The target was UPF0102 protein HKN56_07855 from a Gammaproteobacteria bacterium.

Target sequence: MGTHRGRHDPHITGCTAGPDARRRDRVVTAVVPESGRPADRPGSPPEHLISGSRAEGLVRRKLIAHGLVHVHSNFRCRAGELDLVMRDDDCIVIVEVRYRRTVSHGGALGSVSRRKQQRIIQATRYLLRRYPALAGYALRFDVVAVSGPLHSATIDWRRRAFDCSPV

Starting minibinder sequence: MSAAERFAEKFQEEWEAQRKALERRVSNSGDEKKRERGLKRFYKKFDEEYKKFRRRYRRIAREEEQ

The two are predicted to dock like this:
């Protein structure tokens, strides 16, 4: 029974160090307007966290352009964080955004491990508890993989990438 | 940017502004039940407006494909 998942591996949890990239509802577009007096901003977030936040903004704008409506960004709870919460028809769509600046061959970037899927599903339960008005919708879990430089990124949108249905 | 895309972004901006204004008002009360009722009413109204938006968005997008 010694099934340890990812235990011996990743002290590569630096992604948690970037809460600043998600502070408030700073979707990329909302932050851009007049906030940037760069000379006065000490403590800028690390570059990889800034790129992750910009990738989320890119995805949000792309999905809105396809007619989805953005409901929440960066919902955080004990189980984890939901990147984007959107609406598409009668579904609330939980969107996991994956980004790498360097394009690698193969579709591994768009895959989400079962452990991560479980965290997303659990965080969604917290979301619905916090916002009961959303509980009446069907749920859909999408993954959007973004690769390459953000100004010319390749976007791979996988609808219904996984399911939380018990039966 | 296509006409369907401009229409979608405009809807999002208008709705986001309304949602944020509501959230500020209900947060100020500190009453969680009042917050829940206000959000429930808001999302009910949102559902009706969203359905209208979605029909128009699809029509505009379809016309652009021709």
């Amino acid at each position: 029974m010694g099934t340890h998942r990812g235990r011996h591996d990743p002290h590569i949890t630096g992604c948690t160090a970037g809460p600043d990239a998600r502070r408030r509802d700073r979707v990329v577009t909302a932050v851009v307007p007049e906030s940037g007096r760069p000379a006065d901003r000490p403590g800028s977030p690390p570059e990889h966290l800034i790129s992750g936040s910009r990738a989320e903004g890119l995805v949000r704008r792309k999905l809105i352009a396809h007619g989805l409506v953005h409901v929440h960004s960066n919902f955080r709870c004990r189980a984890g964080e939901l990147d984007l919460v959107m609406r598409d028809d009668d579904c609330i769509v939980i969107v996991e955004v994956r980004y790498r600046r360097t394009v690698s061959h193969g579709g591994a970037l768009g895959s989400v491990s079962r452990r991560k899927q479980q965290r997303i599903i659990q965080a969604t339960r917290y979301l619905l508890r916090r916002y009961p008005a959303l509980a009446g919708y069907a749920l859909r879990f999408d993954v959007v993989a973004v690769s390459g430089p953000l100004h010319s990124a390749t976007i791979d949108w996988r609808r219904r990438a996984f399911d939380c249905s018990p039966v | 940017m296509s006409a369907a895309e401009r229409f979608a972004e405009k809807f999002q901006e208008e709705w986001e502004a309304q949602r944020k204004a509501l959230e500020r008002r209900v947060s100020n009360s500190g009453d969680e039940k009042k917050r829940e009722r206000g959000l429930k009413r808001f999302y009910k109204k949102f559902d009706e407006e969203y359905k209208k938006f979605r029909r128009r968005y699809r029509r505009i997008a379809r016309e652009e494909e021709q």

All structures were computed, and every binding outcome was inferred from them rather than measured.

The first trial changed binder glutamate 32 to tyrosine, and predicted affinity stayed about the same. This position in helix 2 made no lasting contact with the target as either an acidic or an aromatic residue. The starting design remained the running best.

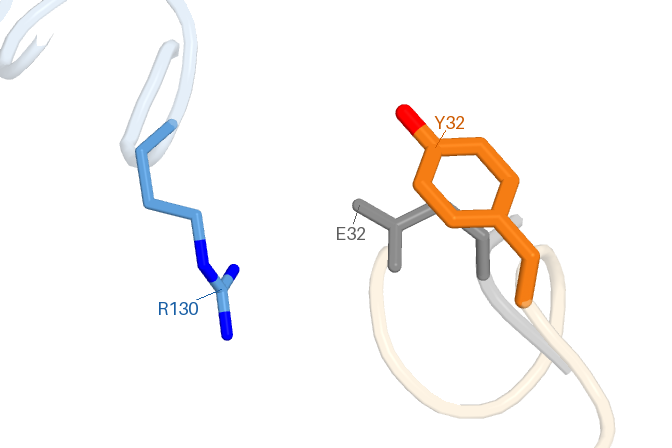
Glutamate 32 to tyrosine is shown with target Arg130, with the old side chain in gray, the new one in orange and the target in blue. These views use one predicted model apiece and draw its polar contacts as dashes; the discussion ignores those that don't recur across predictions.

Trial 2 changed glutamate 16 to aspartate in helix 1, and the variant was predicted to bind more tightly. Glu16 had only grazed target His70, whereas Asp16 formed a salt bridge with target Arg60. Since the charge was unchanged, the shorter side chain probably placed its carboxylate better for pairing with the arginine. The replacement was carried forward.

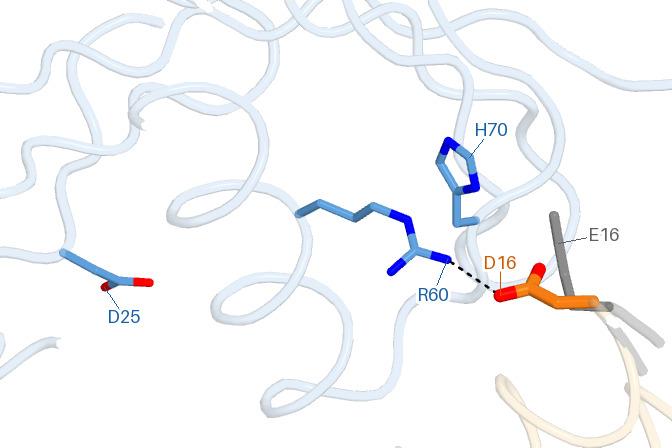
Glutamate 16 to aspartate is shown with target Asp25, Arg60 and His70.

In trial 3, tryptophan 15 to phenylalanine and arginine 19 to lysine, both in helix 1, together raised predicted affinity. Trp15 had brushed target His70, while the smaller Phe15 ring settled against target Val69. Arg19 had lain loosely beside target His70 and Val71, while Lys19 formed a hydrogen bond to the Val71 backbone. Either the nonpolar packing or the new hydrogen bond could have accounted for the gain, and both replacements entered the running best.

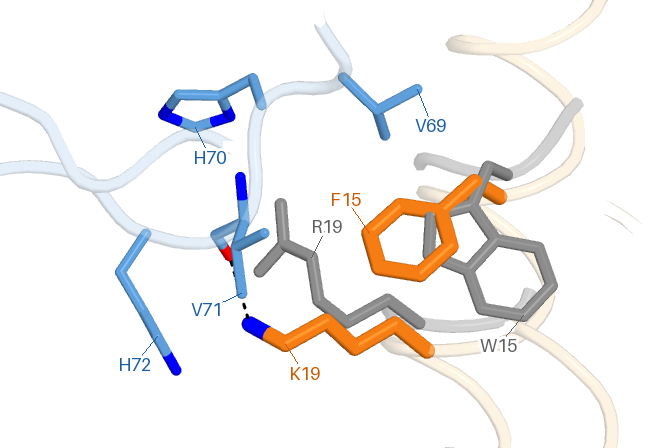
Tryptophan 15 to phenylalanine and arginine 19 to lysine are shown with target Val69, His70, Val71 and His72.

Lysine 51 to arginine, in trial 4, made no appreciable difference in silico. Lys51 in helix 2 had no persistent partner, and Arg51 brought its positive charge near target Arg87. Any repulsion was apparently too small to matter. The replacement was not kept.

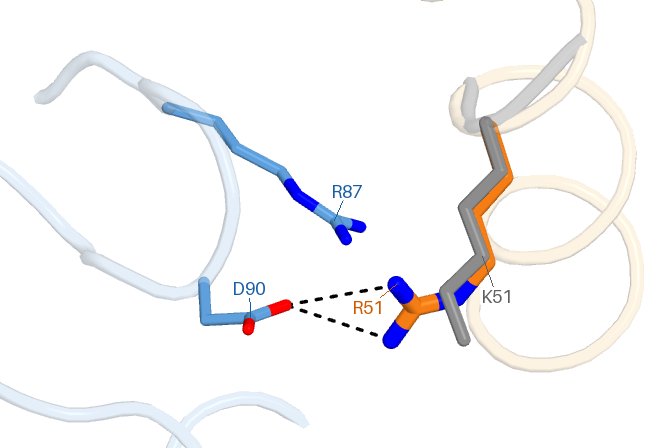
Lysine 51 to arginine is shown with target Arg87 and Asp90.

Trial 5 combined lysine 40 to arginine with phenylalanine 46 to arginine in helix 2, and the pair was expected to hurt binding. Arg40 made firmer contact with target Ala133 than Lys40 had, and binder Glu36 came to rest against target Pro132. However, Phe46 had lain against target Val69 and Arg87, and Arg46 held neither contact. A positive side chain is a poor match for a valine and another arginine, so position 46 was the likelier cause, although it was not tested alone. Both replacements were dropped.

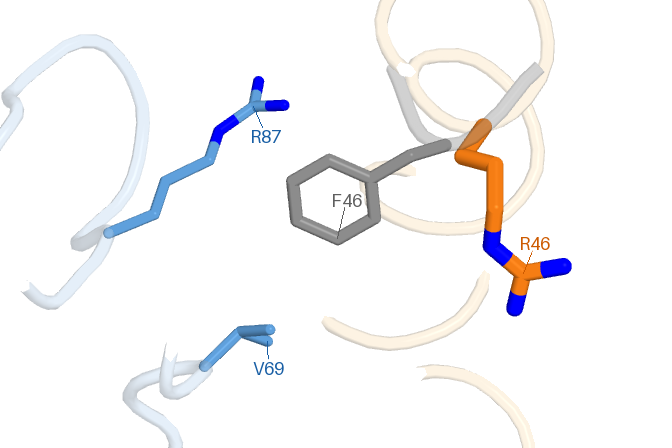
Phenylalanine 46 to arginine is shown with target Val69 and Arg87.

With glutamine 12 to valine and arginine 35 to tryptophan, trial 6 gave a far lower predicted affinity. In the running best, Gln12 in helix 1 fitted against target Ile64, Val69 and His70 and hydrogen-bonded to the His70 backbone. Arg35 in helix 2 bonded to the backbone of target Arg130 despite their like charges. The variant could not be placed reliably on the target, so its contacts were unknown. Valine lacks the reach and the amide of glutamine, but either replacement might have been responsible, and neither was retained.

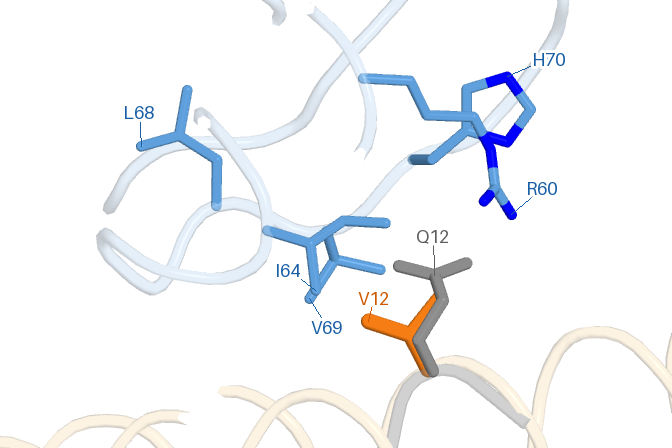
Glutamine 12 to valine is shown with target Arg60, Ile64, Val69 and His70, with the variant overlaid on the earlier pose.

Trial 7 changed lysine 19 to leucine and tyrosine 57 to histidine, and the variant roughly matched the running best in silico. Leu19 gave up the backbone hydrogen bond to target Val71 and only skimmed that residue. His57, late in helix 2, preserved the tyrosine's bond to the target Ala65 backbone and its packing against target His66 and Gly67. Elsewhere, binder Arg54 gained packing against target Gly67, while binder Phe46 and Phe53 lost contact with target Arg87 and Val69, respectively. The Lys19 hydrogen bond thus seemed dispensable in this combination. The running best was unchanged.

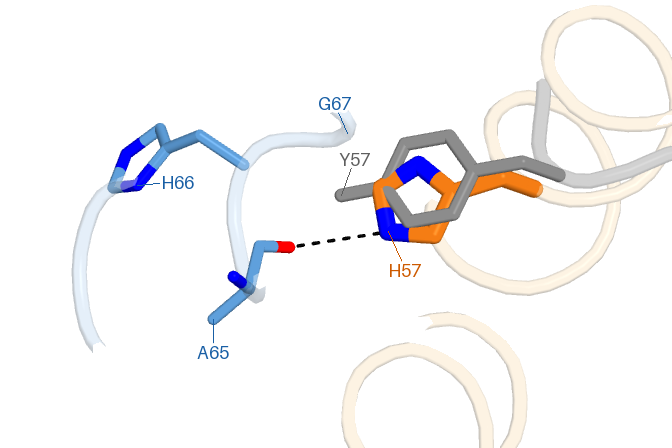
Tyrosine 57 to histidine is shown with target Ala65, His66 and Gly67.

In trial 8, glutamate 23 to tyrosine and aspartate 47 to glutamine produced a design predicted to bind much more weakly. Glu23 in helix 1 had lightly touched target His72, whereas Tyr23 lay against target Val28 and Val31, outside the usual site. In helix 2, the salt bridge from Asp47 to target Arg87 gave way to a hydrogen bond from neutral Gln47 to target Tyr137. Binder Phe46 also lost its packing against target Val69 and Arg87, and the charge of binder Arg35 no longer sat near target Arg130. Disruption around Arg87 was a plausible cause, but could not be separated from the effect of Tyr23. The pair was discarded.

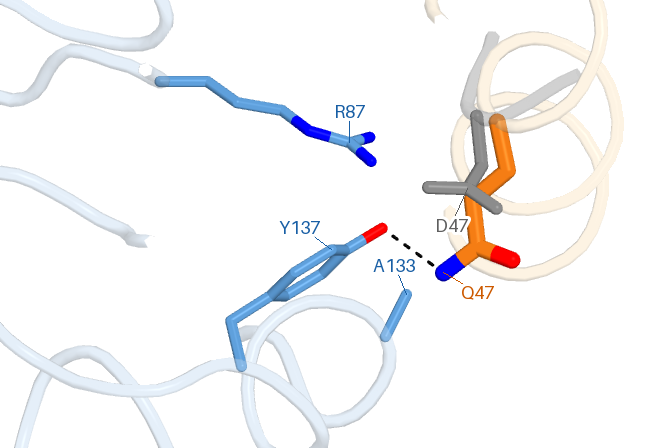
Aspartate 47 to glutamine is shown with target Arg87, Ala133 and Tyr137, with the old binder overlaid on the new pose.

Trial 9 changed only glutamine 12 to isoleucine, and predicted affinity fell sharply. No dependable binding arrangement emerged. The branched, nonpolar side chain could not have reproduced an amide hydrogen bond to the target His70 backbone, and it may also have fitted poorly beside target Ile64 and Val69. A change at this position alone was therefore enough for a large predicted loss, and Gln12 stayed.

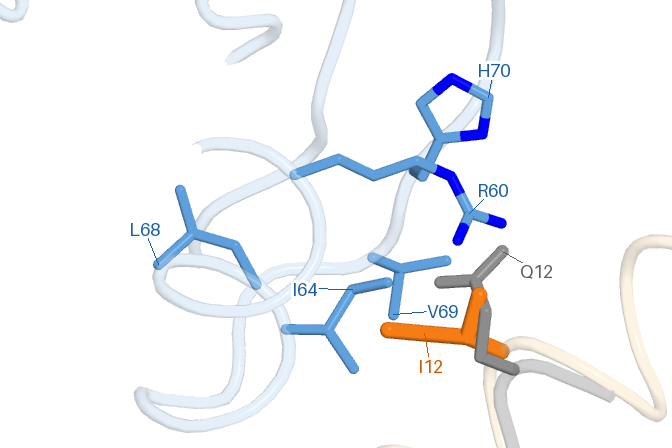
Glutamine 12 to isoleucine is shown with target Ile64, Leu68, Val69 and His70, with the variant superimposed on the earlier pose.

Leucine 39 to tyrosine and arginine 54 to lysine, both in helix 2, outperformed the running best in silico in trial 10. Leu39 had by then only a marginal contact with target Ala133, while the larger Tyr39 rested against target Tyr131. Lys54 kept the arginine's hydrogen bond to the target Gly67 backbone and its salt bridge with target Asp88, but lost the bridge to target Asp89. Packing between the aromatic residues offered a reasonable explanation, although neither replacement was isolated. This variant became the running best.

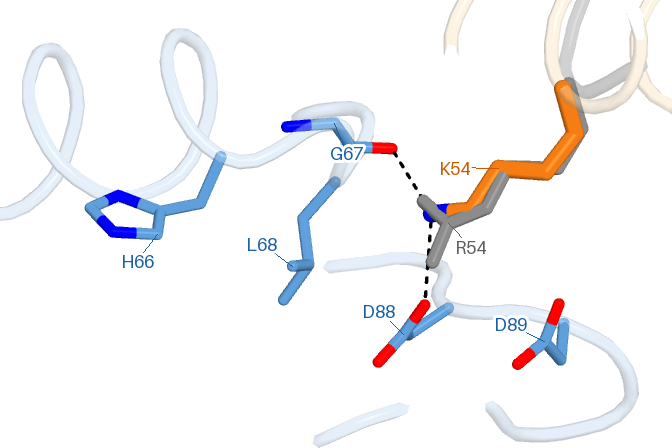
Arginine 54 to lysine is shown with target Gly67, Asp88 and Asp89.

Trial 11 changed tyrosine 39 to leucine and tyrosine 43 to valine, which lowered predicted affinity. Leu39 still reached target Tyr131. One turn along helix 2, Tyr43 had spanned target Val71, Ala133 and Leu134, but Val43 touched only Ala133. Poorer coverage of this nonpolar patch probably contributed, and the reversion at position 39 may have too. A new hydrogen bond from binder Tyr57 to the target His66 backbone did not make up the difference, and the running best kept both tyrosines.

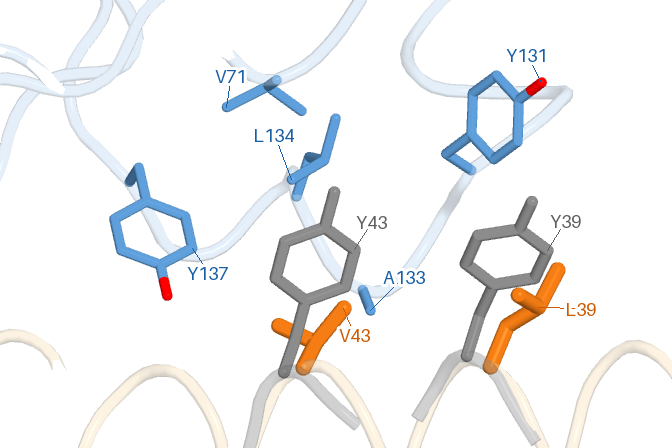
Tyrosine 39 to leucine and tyrosine 43 to valine are shown with target Val71, Tyr131, Ala133 and Leu134.

In trial 12, glutamine 12 to isoleucine with aspartate 16 to alanine was expected to hurt binding severely. The replacements removed the groups that had bonded to the target His70 backbone and paired with target Arg60, and the binder's placement became uncertain. Because Ile12 alone had already caused a large predicted loss, the result said little about Ala16. Neither was adopted.

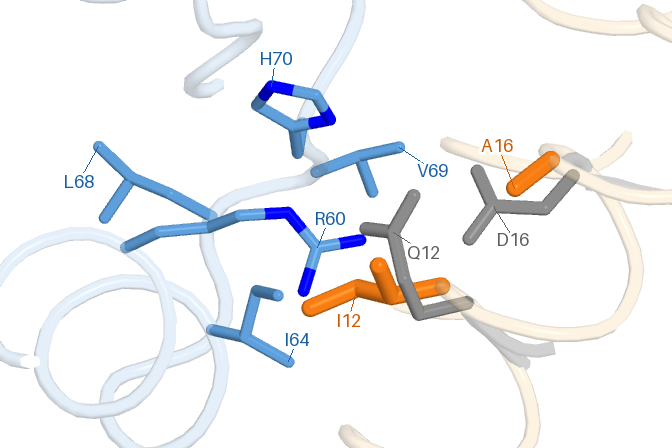
Glutamine 12 to isoleucine and aspartate 16 to alanine are shown with target Arg60, Ile64, Val69 and His70, with the variant overlaid on the earlier pose.

Trial 13 paired glutamine 12 to asparagine with lysine 19 to phenylalanine, and the variant underperformed by a wide margin in silico. Asn12 kept the bond to the target His70 backbone and the contacts with target Ile64 and Val69, but no longer packed against His70. Phe19 exchanged the lysine's bond to target Val71 for contacts with target His72 and Tyr131, and binder Tyr43 also reached Tyr131. Meanwhile, binder Asp16 lost its salt bridge with target Arg60, and binder Phe15 and Phe53 lost contact with target Val69 and Gly67, respectively. The shorter amide may have shifted helix 1, though the bulky Phe19 could also have done so. The running best stood.

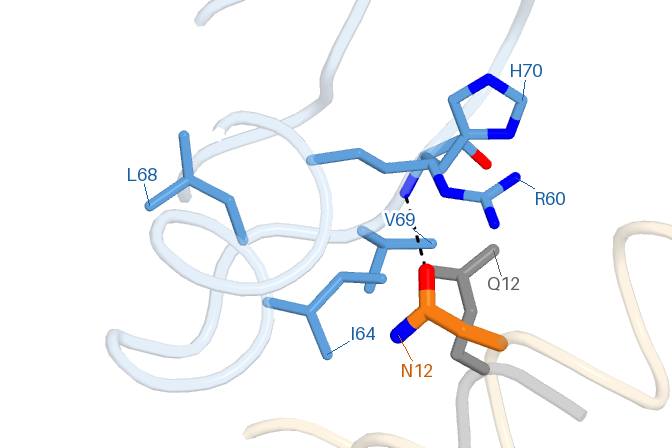
Glutamine 12 to asparagine is shown with target Arg60, Ile64, Val69 and His70.

After phenylalanine 11 to histidine in trial 14, the design was predicted to bind more weakly. Phe11 in helix 1 had packed against target Val69, which His11 scarcely reached. The smaller, more polar ring appeared to be a poorer partner for the valine's methyl groups, and Phe11 was retained.

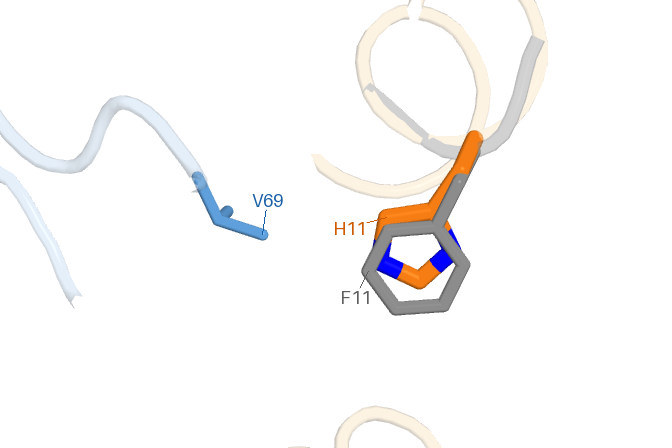
Phenylalanine 11 to histidine is shown with target Val69.

Trial 15 changed glutamine 12 to asparagine and phenylalanine 46 to tryptophan, and predicted affinity was far lower. Trp46 kept the contacts with target Val69 and Arg87 and extended to target Val71 and Tyr137. Asn12 again held the backbone hydrogen bond to target His70 without packing against that residue, and binder Asp16 again lost target Arg60. The recurrence of these losses with a different accompanying replacement pointed toward Asn12, without excluding a cost from Trp46. Neither replacement was carried forward.

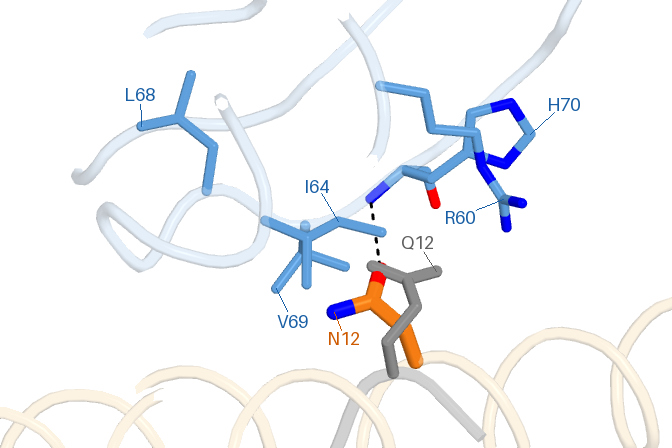
Glutamine 12 to asparagine is shown with target Arg60, Ile64, Leu68, Val69 and His70.

In trial 16, tyrosine 39 to serine together with aspartate 47 to glutamate underperformed in silico. The small Ser39 lost the packing against target Tyr131 and made only a glancing contact with target Ala133, while Glu47 preserved the salt bridge with target Arg87. Loss of the ring was the more evident explanation, although the longer, more flexible acid might also have carried a cost. Both replacements were set aside.

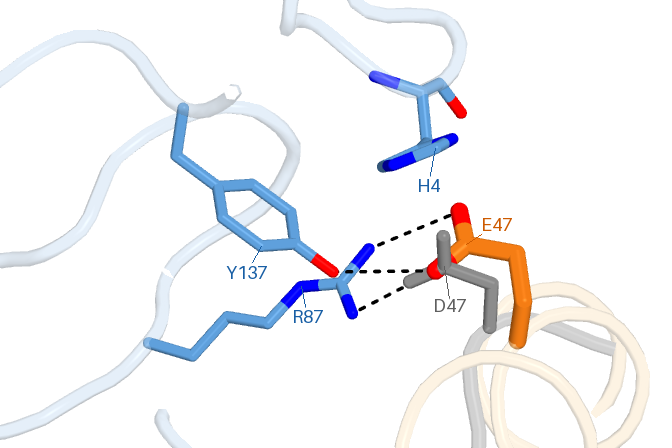
Aspartate 47 to glutamate is shown with target His4, Arg87 and Tyr137.

Tyrosine 57 to phenylalanine, in trial 17, left predicted affinity essentially level. Removing the hydroxyl eliminated the hydrogen bond to the target Ala65 backbone, but the ring still lay against target His66 and Gly67. That bond therefore seemed to add little. The running best kept Tyr57.

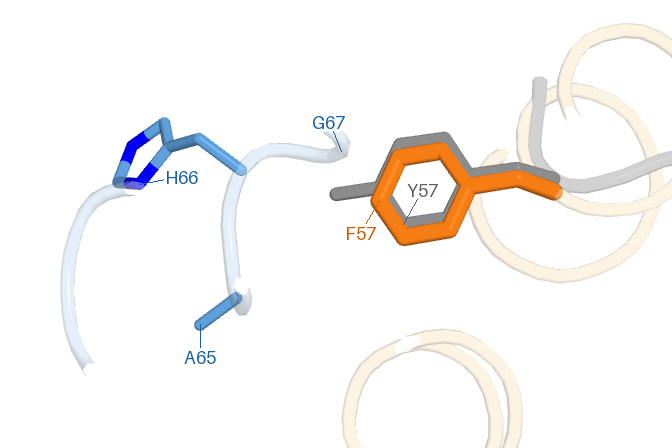
Tyrosine 57 to phenylalanine is shown with target Ala65, His66 and Gly67.

Trial 18 changed alanine 61 to arginine and was expected neither to help nor to hurt. This position near the end of helix 2 did not engage the target consistently with either side chain. Binder Tyr57 gained a hydrogen bond to the target His66 backbone with no evident benefit, and the replacement was not kept.

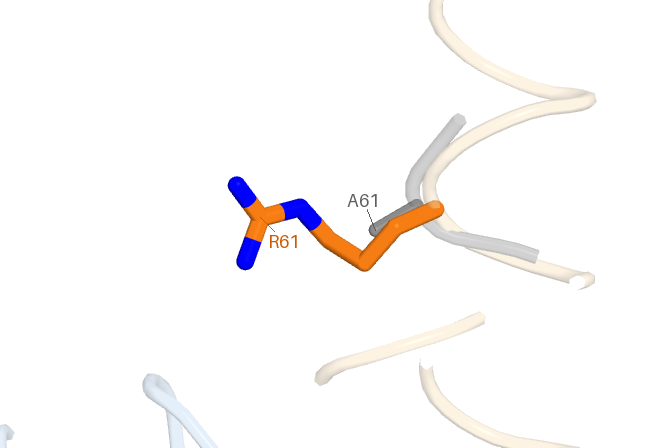
Alanine 61 to arginine is shown, with no target residue near enough to be drawn.

The best design overall came from trial 10 and carried Phe15, Asp16, Lys19, Tyr39 and Lys54. Its interface was modelled with confidence, and it was predicted to bind far more tightly than the starting design.

Final minibinder sequence: MSAAERFAEKFQEEFDAQKKALERRVSNSGDEKKRERGYKRFYKKFDEEYKKFKRRYRRIAREEEQ

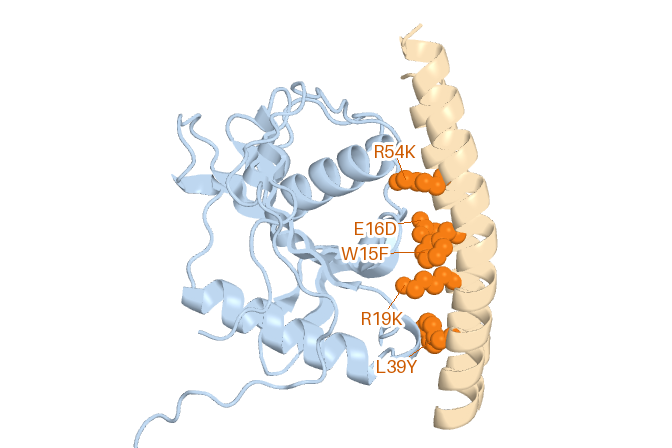
The whole final complex is shown with the target in pale blue, the binder in pale orange and the side chains that differ from the start as orange spheres.

In helix 1, the predictions most clearly favored glutamine at position 12, with an amide for the target His70 backbone and enough length to pack against that residue. Every variant with valine, isoleucine or asparagine there fared far worse, although only isoleucine was tested alone. They also favored aspartate over glutamate at position 16, facing target Arg60, and phenylalanine over histidine at position 11, facing target Val69. Binder Phe15, Phe46, Tyr50 and Phe53 completed an aromatic cluster around that valine. Phe15 and Lys19 were favored as a pair, though the lysine's hydrogen bond did not appear essential.

In helix 2, the predictions favored large aromatic side chains at positions 39 and 43, covering target Tyr131 and the patch of Val71, Ala133 and Leu134, along with an acid at position 47 for target Arg87. Small residues at 39 or 43, arginine at 46 and a neutral amide at 47 appeared best avoided, with the caveat that each came from a paired trial. Binder Lys54 and Arg58 complemented target Asp88 and Asp89, although Arg58 was never varied. Position 57 accepted each ring tried against target His66 and Gly67, while replacements at the peripheral positions 32, 51 and 61 offered no predicted gain.